The starting design is an 80-residue, arginine-rich minibinder with three helices, and it has no reliably predicted position on its target, the twitching motility protein PilT from Actinomycetes. Every structure and outcome described here is computed rather than measured, with effects on binding inferred from how the interfaces of modelled complexes score.

Target sequence, possibly a single domain of the protein: MSTIVYDAGALVAAEDGEERMWAIHKRVLARGVAPVVPATVLAEVWRGGRRQHRLGQFVQSCEVEGFSAESARAAGVLLSVAPHGVVDASVVECALRRACPCVTGNRSHLVDLAGTHRINIIDI

Starting binder sequence: MRRSRSRSAARRRTRDARWAANMLEAYDDFVRRHGRASEKIERIVRRIRRIIRNPRSRRAEIEAVLLYLDLMDVREEEAR

A model of the two together, with the target as the first chain:
């Protein structure tokens, strides 16, 4: 079963209770798959306060993927073509390696990093 | 006379068009690499094309996302 990768914008939307993000999430779970959250993305948005209880519940149903040395090298290569952050590069690397779409609020950054690679983006 | 579209609605239509092009291109690329597409894949693509041509609501966009994931699953199964 194919999955979907969430970036920081997706997690922020989920934290804010935005209807579209939760609808996508619930329908992906109903397929029997866990969406993927790169650990770098979680680090970008997680602060650990009680105001993040909703985000905590959302992430509990996701697969948080560690940032391996192989993924770090691949993300570094992506950064060579665009002046964006390592978190955005890790999201692009994850989506390309898994051959799956990405939910993002920052399409232009991900498109820049993907370069000539094809990446399917769901805007949030 | 048609009312001017809001800036938000125009952005949504542009996003939908890019998303739709990406999905249809993925299907077309599959057919180029593997020749004939199965009847199951063709049925999924026809439904996606219908949704993309006439997006009536955010709900229809969400349905198309899920159909795209189904397309990827079928494509992987048939590539074996």

Each variant is made from, and compared with, the best design so far, called the template. Substitutions are always in the binder.

R50H, in the second helix, scores level with the starting design. Neither the arginine nor the histidine version settles on the target, so there is no interface to interpret, and the substitution is dropped.

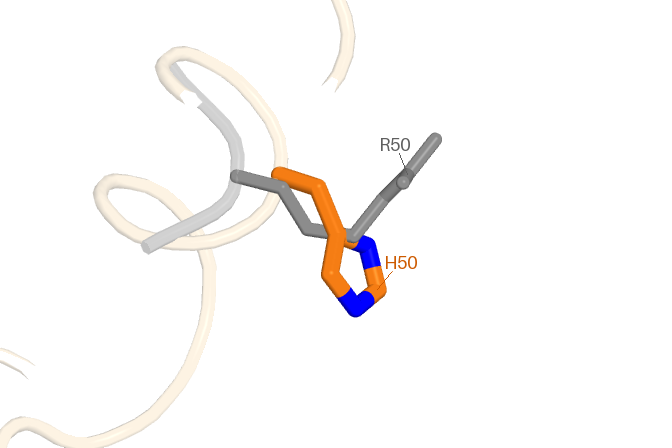
R50H, with the old binder overlaid on the new pose and no target residue close enough to draw; close-ups show old side chains in gray, new ones in orange and target residues in blue. In every panel, a dashed line is a polar contact in that particular model; the text follows the consensus of the predictions, so the two can differ.

The variant R15K/R58W also leaves predicted binding about where it was. The model does now place K15, in the first helix, against target D123, and W58, in the third, against target E19, R20 and A23. These contacts bring no clear advantage, and the starting design remains the template.

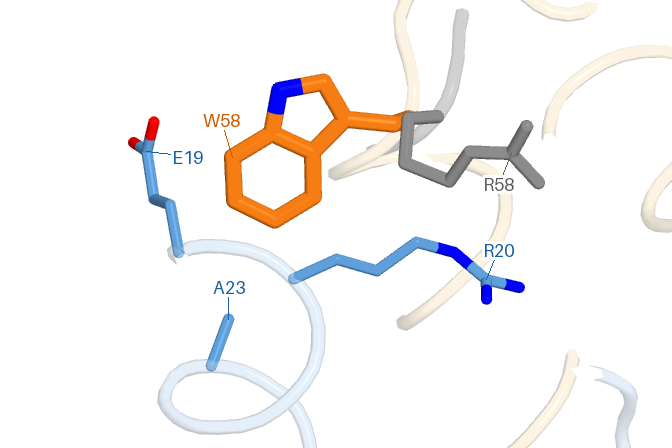
R58W with target E19, R20 and A23.

R58G/L69V is a poorer predicted binder and is discarded. Both substitutions shrink side chains on the third helix, and glycine tends to destabilize helices, but with no dependable placement before or after, the cause stays open.

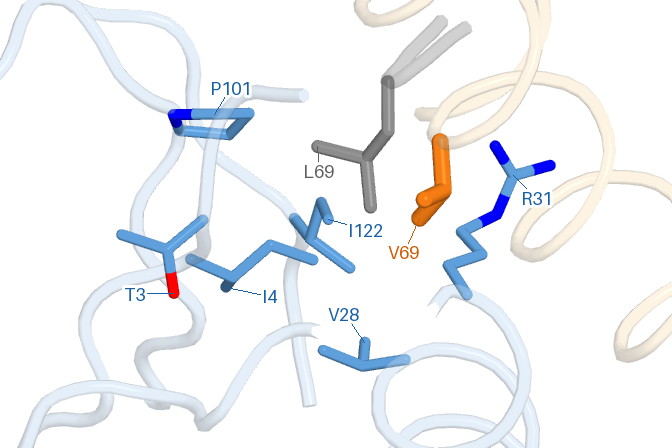
L69V with target T3, I4, V28, R31, P101 and I122.

V65N scores above the starting design and becomes the template. The binder now takes up a defined position, with N65 in the third helix lying against target I24 and I122. Asparagine is not an obvious partner for isoleucines, but its amide may suit a spot where hydrophobic side chains border exposed backbone.

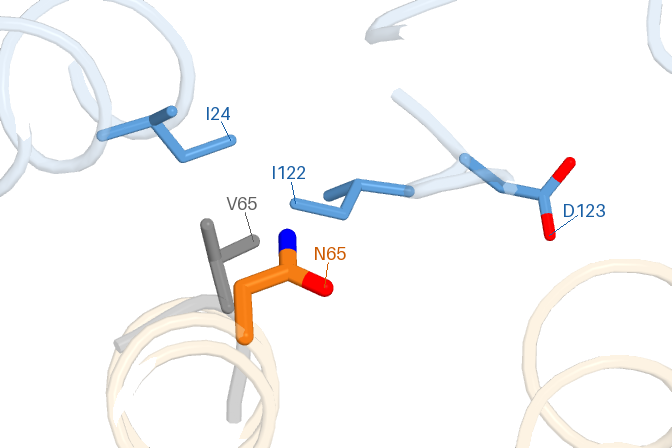
V65N with target I24, I122 and D123, the old binder overlaid on the new pose.

Combining R18Q/R32A/M72Y gives a poorer predicted binder, which is not kept. In the template, binder R18 and R32 in the first helix have no lasting partner, while M72 in the third rests on target P101. The variant loses its defined position, and the loss cannot be assigned to any one substitution.

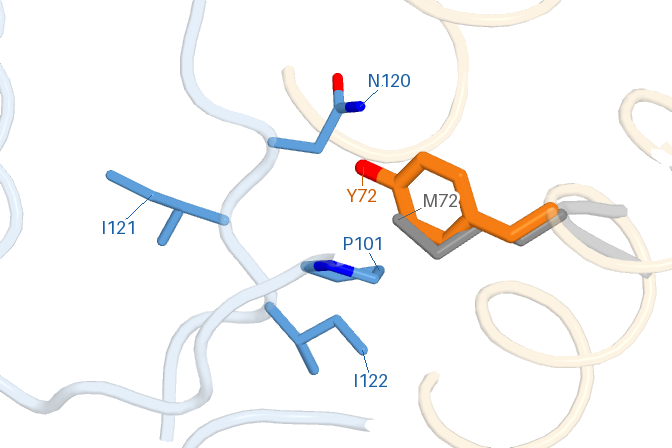
M72Y with target P101, N120, I121 and I122.

D73E makes no appreciable difference to the score, and the template stands. In the third helix, D73 touches target M1 and forms salt bridges with target R27 and R31, whereas the longer glutamate only grazes M1 and R31. Binder N65 meanwhile gains contact with target R20, which may offset the lost bridges.

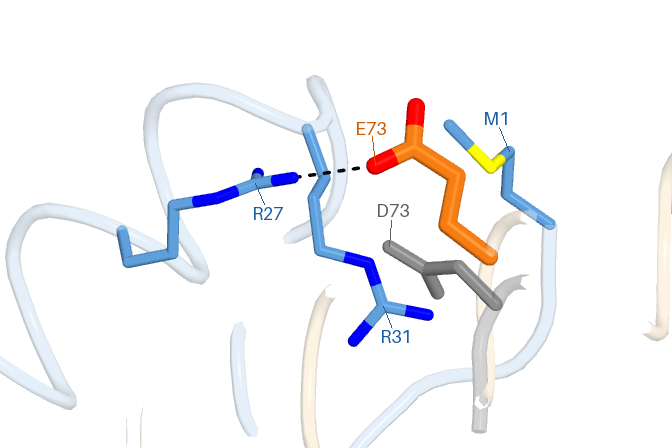
D73E with target M1, R27 and R31.

N22D/R46A scores below the template and is set aside. N22, in the first helix, had leaned on target R107 and hydrogen-bonded to target D123, while binder R46 had no regular contact. The variant cannot be placed reliably. A carboxylate beside D123 could be repelled, although the alanine may also contribute.

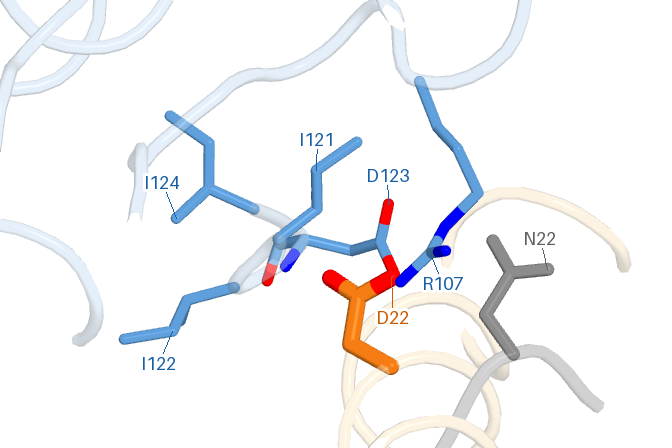
N22D with target R107 and I121 to I124, the variant overlaid on the earlier pose.

Y68M/D73E is a far better predicted binder, and both substitutions enter the template. Y68 in the third helix had pressed against target I122, which methionine only brushes. E73 lies along target M1 and R31 and keeps a salt bridge to R31. The first helix also gains contacts: binder R15 pairs with target E18, binder D16 pairs with target R20, and binder W19 rests against that same arginine. Since D73E alone changed little, the gain probably depends on Y68M, by itself or with the glutamate. Removing the bulky ring may let the helices seat more closely.

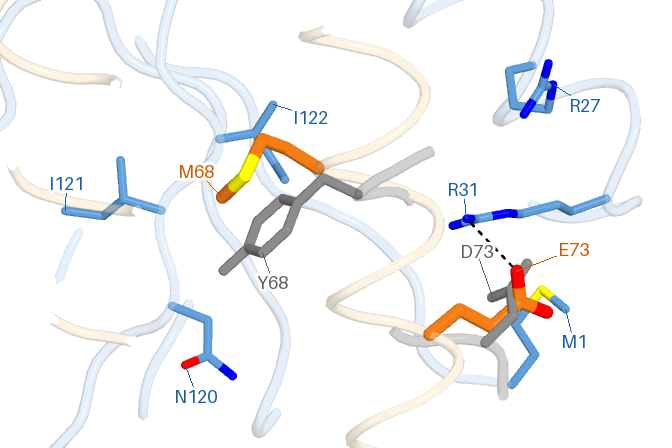
Y68M/D73E with target M1, R27, R31, N120, I121 and I122.

On its own, R18Q falls far below the template in score and is rejected. Binder R18 only skims target G105, and glutamine finds no consistent partner. Elsewhere, binder L69 gains contact with target I24, but the salt bridge from binder R15 to target E18 and the hydrogen bond from binder R75 to target N120 disappear. So slight a contact at position 18 does not explain the size of the drop, which may be indirect.

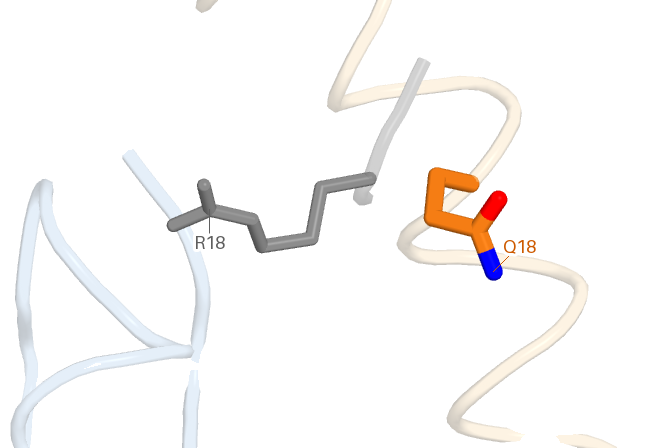
R18Q, the old binder overlaid on the new pose, with no target residue near enough to show.

With E73R the design is a much poorer predicted binder, so the glutamate stays. Its contacts with target M1 and R31 give way to an uncertain placement of the whole binder. The likely reason is charge reversal, which puts an arginine beside target R31, where either acidic residue can form a salt bridge.

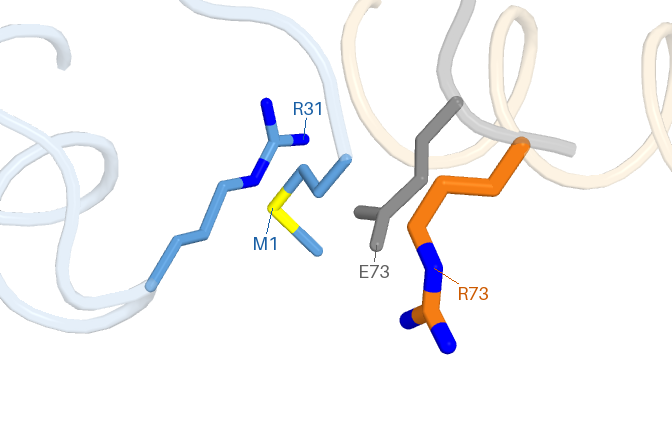
E73R with target M1 and R31, the variant overlaid on the earlier pose.

M68I/L69N likewise scores far below the template and is abandoned. Binder M68 had only a light touch on target I122, while L69 lay against target R27 and R31. The variant has no settled position. Asparagine offers less nonpolar surface to those arginine stems, and branched isoleucine may fit the third helix less easily, but the two effects cannot be separated.

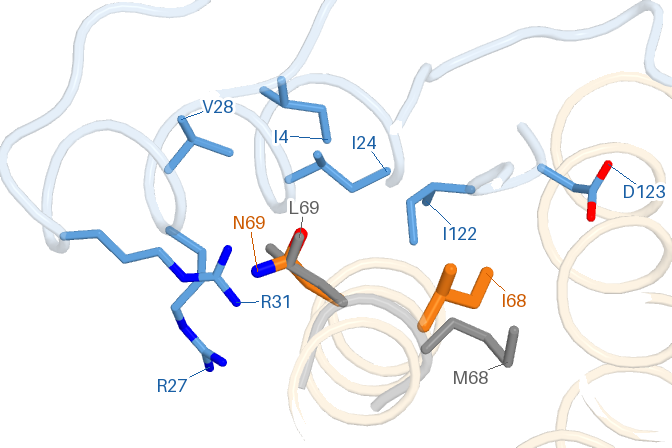
M68I/L69N with target I4, I24, R27, V28, R31, I122 and D123, the variant overlaid on the earlier pose.

E61D yields a poorer predicted binder and is not retained. Both acids, in the third helix, contact target R20 and form a salt bridge with it. However, binder W19 loses target I124 and binder I62 loses target R20. The shorter aspartate may maintain its bridge only at the expense of the surrounding fit.

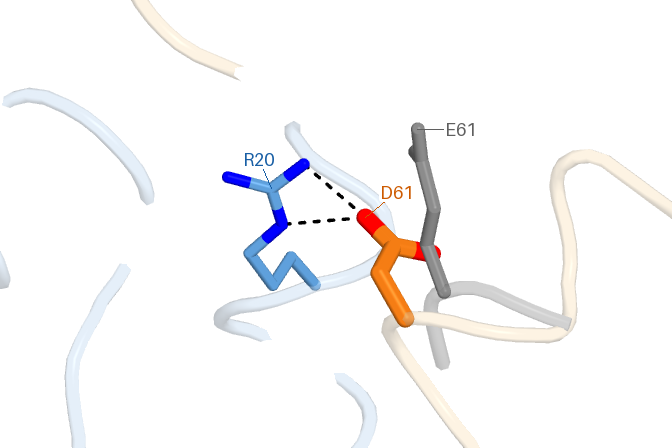
E61D with target R20.

The score for N65Y is far below that of the template, which keeps its asparagine. N65 sits against target R20 and I24 and hydrogen-bonds to the backbone of target D123. Tyrosine preserves all of this and also reaches target I122 and I124, but binder W19 loses its contact with I124. The ring may crowd a site better suited to a small polar residue, so more contacts need not mean a better fit.

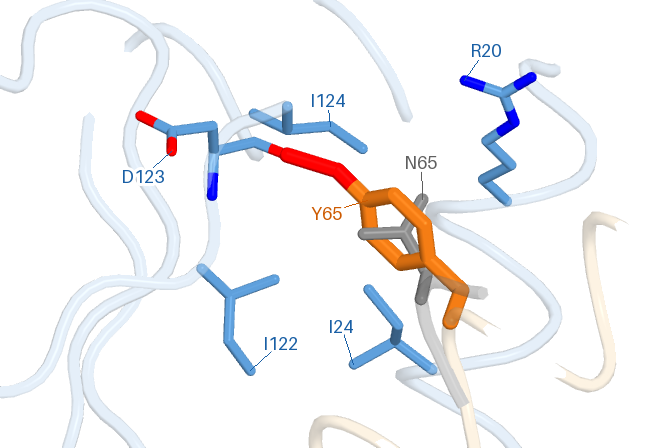
N65Y with target R20, I24, I122, D123 and I124.

M72Y, now made alone, is a better predicted binder and is carried forward. Methionine covered target P101, N120 and I122. Tyrosine covers these too, adds target I121 and hydrogen-bonds to its backbone, suggesting that a flat ring with a polar tip suits this stretch of strand. Contact with target A23 passes from binder L66 to I62, and binder R75 loses its hydrogen bond to target N120. The earlier decline with M72Y may therefore reflect its companion substitutions or the older template.

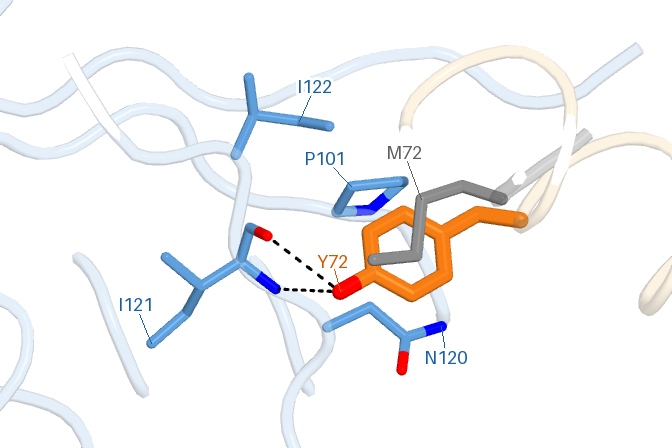
M72Y with target P101, N120, I121 and I122.

E77R scores much the same as the template and is left out. Neither residue, near the end of the third helix, engages the target consistently, which probably explains why this charge reversal is tolerated.

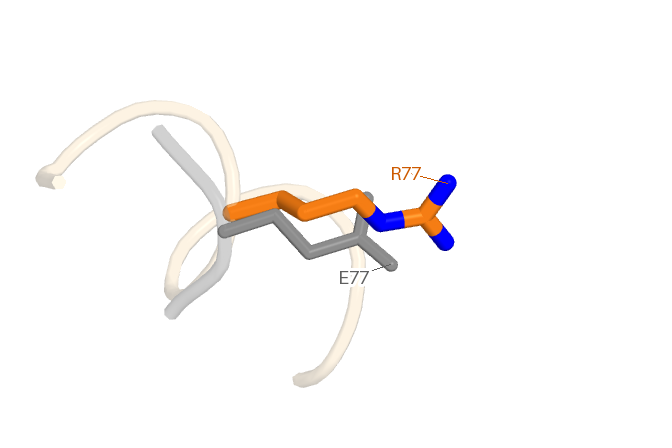
E77R, with no target residue within drawing range.

R7E/R18Q/A20L scores above the template and replaces it. None of these first-helix positions holds a persistent target contact before or after, and binder R33 loses a hydrogen bond to target N120, so the contacts do not account for the gain. Reduced positive charge or a steadier helix could contribute, but no substitution is isolated here. R18Q was costly alone on an earlier template, so its effect appears to depend on context.

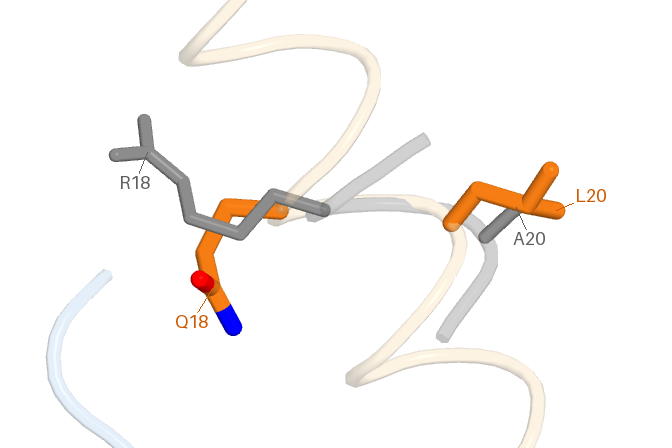
R18Q and A20L, with no target residue close enough to draw.

F30Y is a much poorer predicted binder and is not adopted. Neither ring, in the first helix, makes regular contact with the target, and binder L69 even gains contact with target R27. The interface offers no explanation, though the added hydroxyl might disturb packing within the binder.

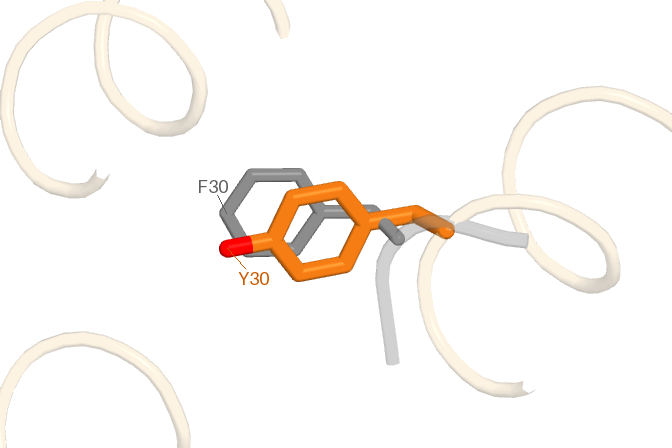
F30Y, with no target residue near enough to show.

Introducing W19D puts the score far below the template, and the tryptophan is retained. Binder W19 spans target R20, D123 and I124 and hydrogen-bonds to the D123 backbone. Aspartate instead forms a salt bridge with target R107 and brings its negative charge close to D123. Although binder L69 gains target R27, binder N22 loses target R107 and D123, and binder E25 loses R107. A new salt bridge apparently cannot replace the broad ring that anchors the first helix.

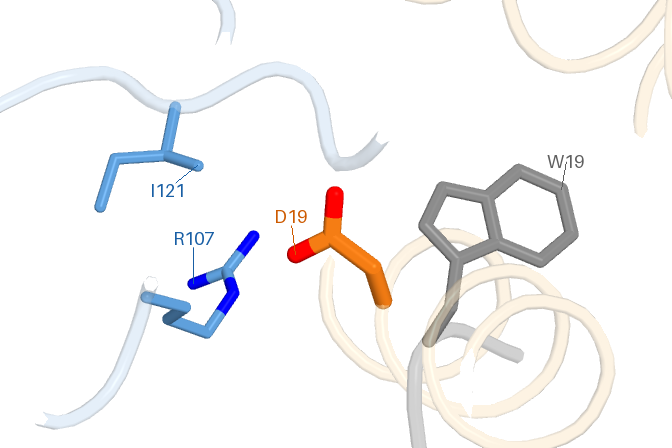
W19D with target R107 and I121, the old binder overlaid on the new pose.

R5P/N22D/A60G is a far poorer predicted binder, leaving the template unchanged. Positions 5 and 60 have no stable target contact in either design. N22 had rested on target R107 and D123, whereas D22 only grazes target R118 and N120 as the binder shifts. Binder R3 and R11 now hydrogen-bond to the backbone of target G105, and binder R15 meets target D123. However, binder D16 and W19 both lose target R20, and W19 loses its bond to the D123 backbone. Repulsion between D22 and target D123 would fit both N22D variants, but proline and glycine can also weaken helices.

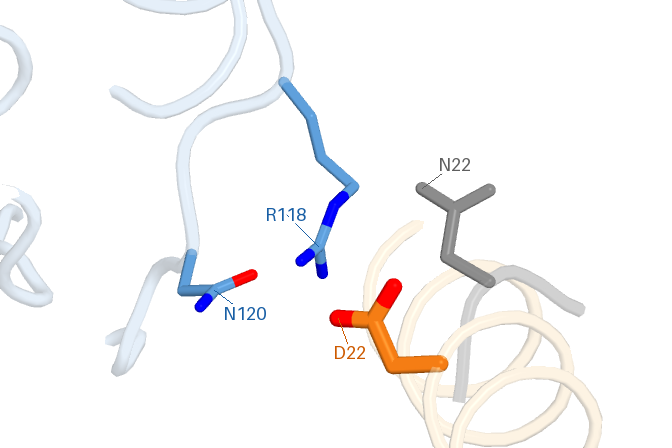
N22D with target R118 and N120, the old binder overlaid on the new pose.

The best design overall is therefore the template carrying R7E/R18Q/A20L/V65N/Y68M/M72Y/D73E. It is a far better predicted binder than the starting design, and its interface is modelled with confidence.

Final binder sequence: MRRSRSESAARRRTRDAQWLANMLEAYDDFVRRHGRASEKIERIVRRIRRIIRNPRSRRAEIEANLLMLDLYEVREEEAR

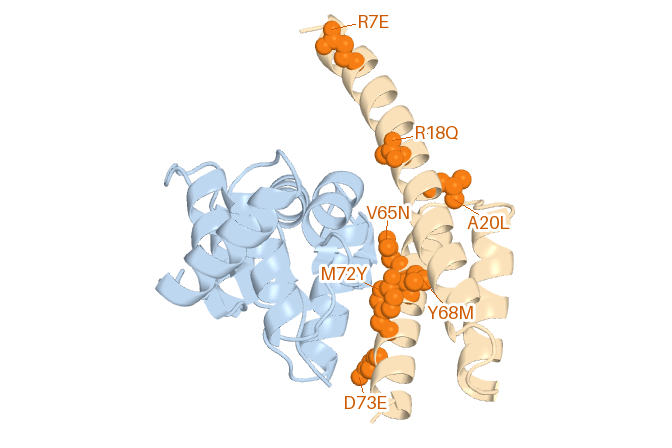
The whole final complex, with the target in pale blue, the binder in pale orange and side chains that differ from the start as orange spheres.

For this target, the predictions favor a binder whose first and third helices cover the helix bearing target R20 and I24 and the strand running from target N120 to D123. Along that strand they favor side chains that combine close packing with a hydrogen bond to the target backbone: tryptophan at binder position 19 and a compact asparagine at 65, both bonded to D123, and tyrosine at 72, bonded to I121. Binder I62 and L66 supply nonpolar contact with the target helix, and binder N22 and E25 rest against target R107.

The target's arginines are matched by acids, with binder D16 and E61 paired to R20, binder D70 to R27 and R31, and binder E73 to R31. Glutamate is preferred to aspartate at 61. At the margins, binder R58 pairs with target E18 and binder E76 hydrogen-bonds to target S2. Methionine is favored over tyrosine at 68, at least alongside E73, and phenylalanine over tyrosine at 30, despite its lack of steady target contact.

The predictions disfavor a positive charge at 73, a bulky ring at 65 and aspartate in place of the tryptophan at 19. Less certainly, because these were only tested in combination, they also disfavor an acid at 22, replacing the leucine at 69, and glycine or proline within the helices.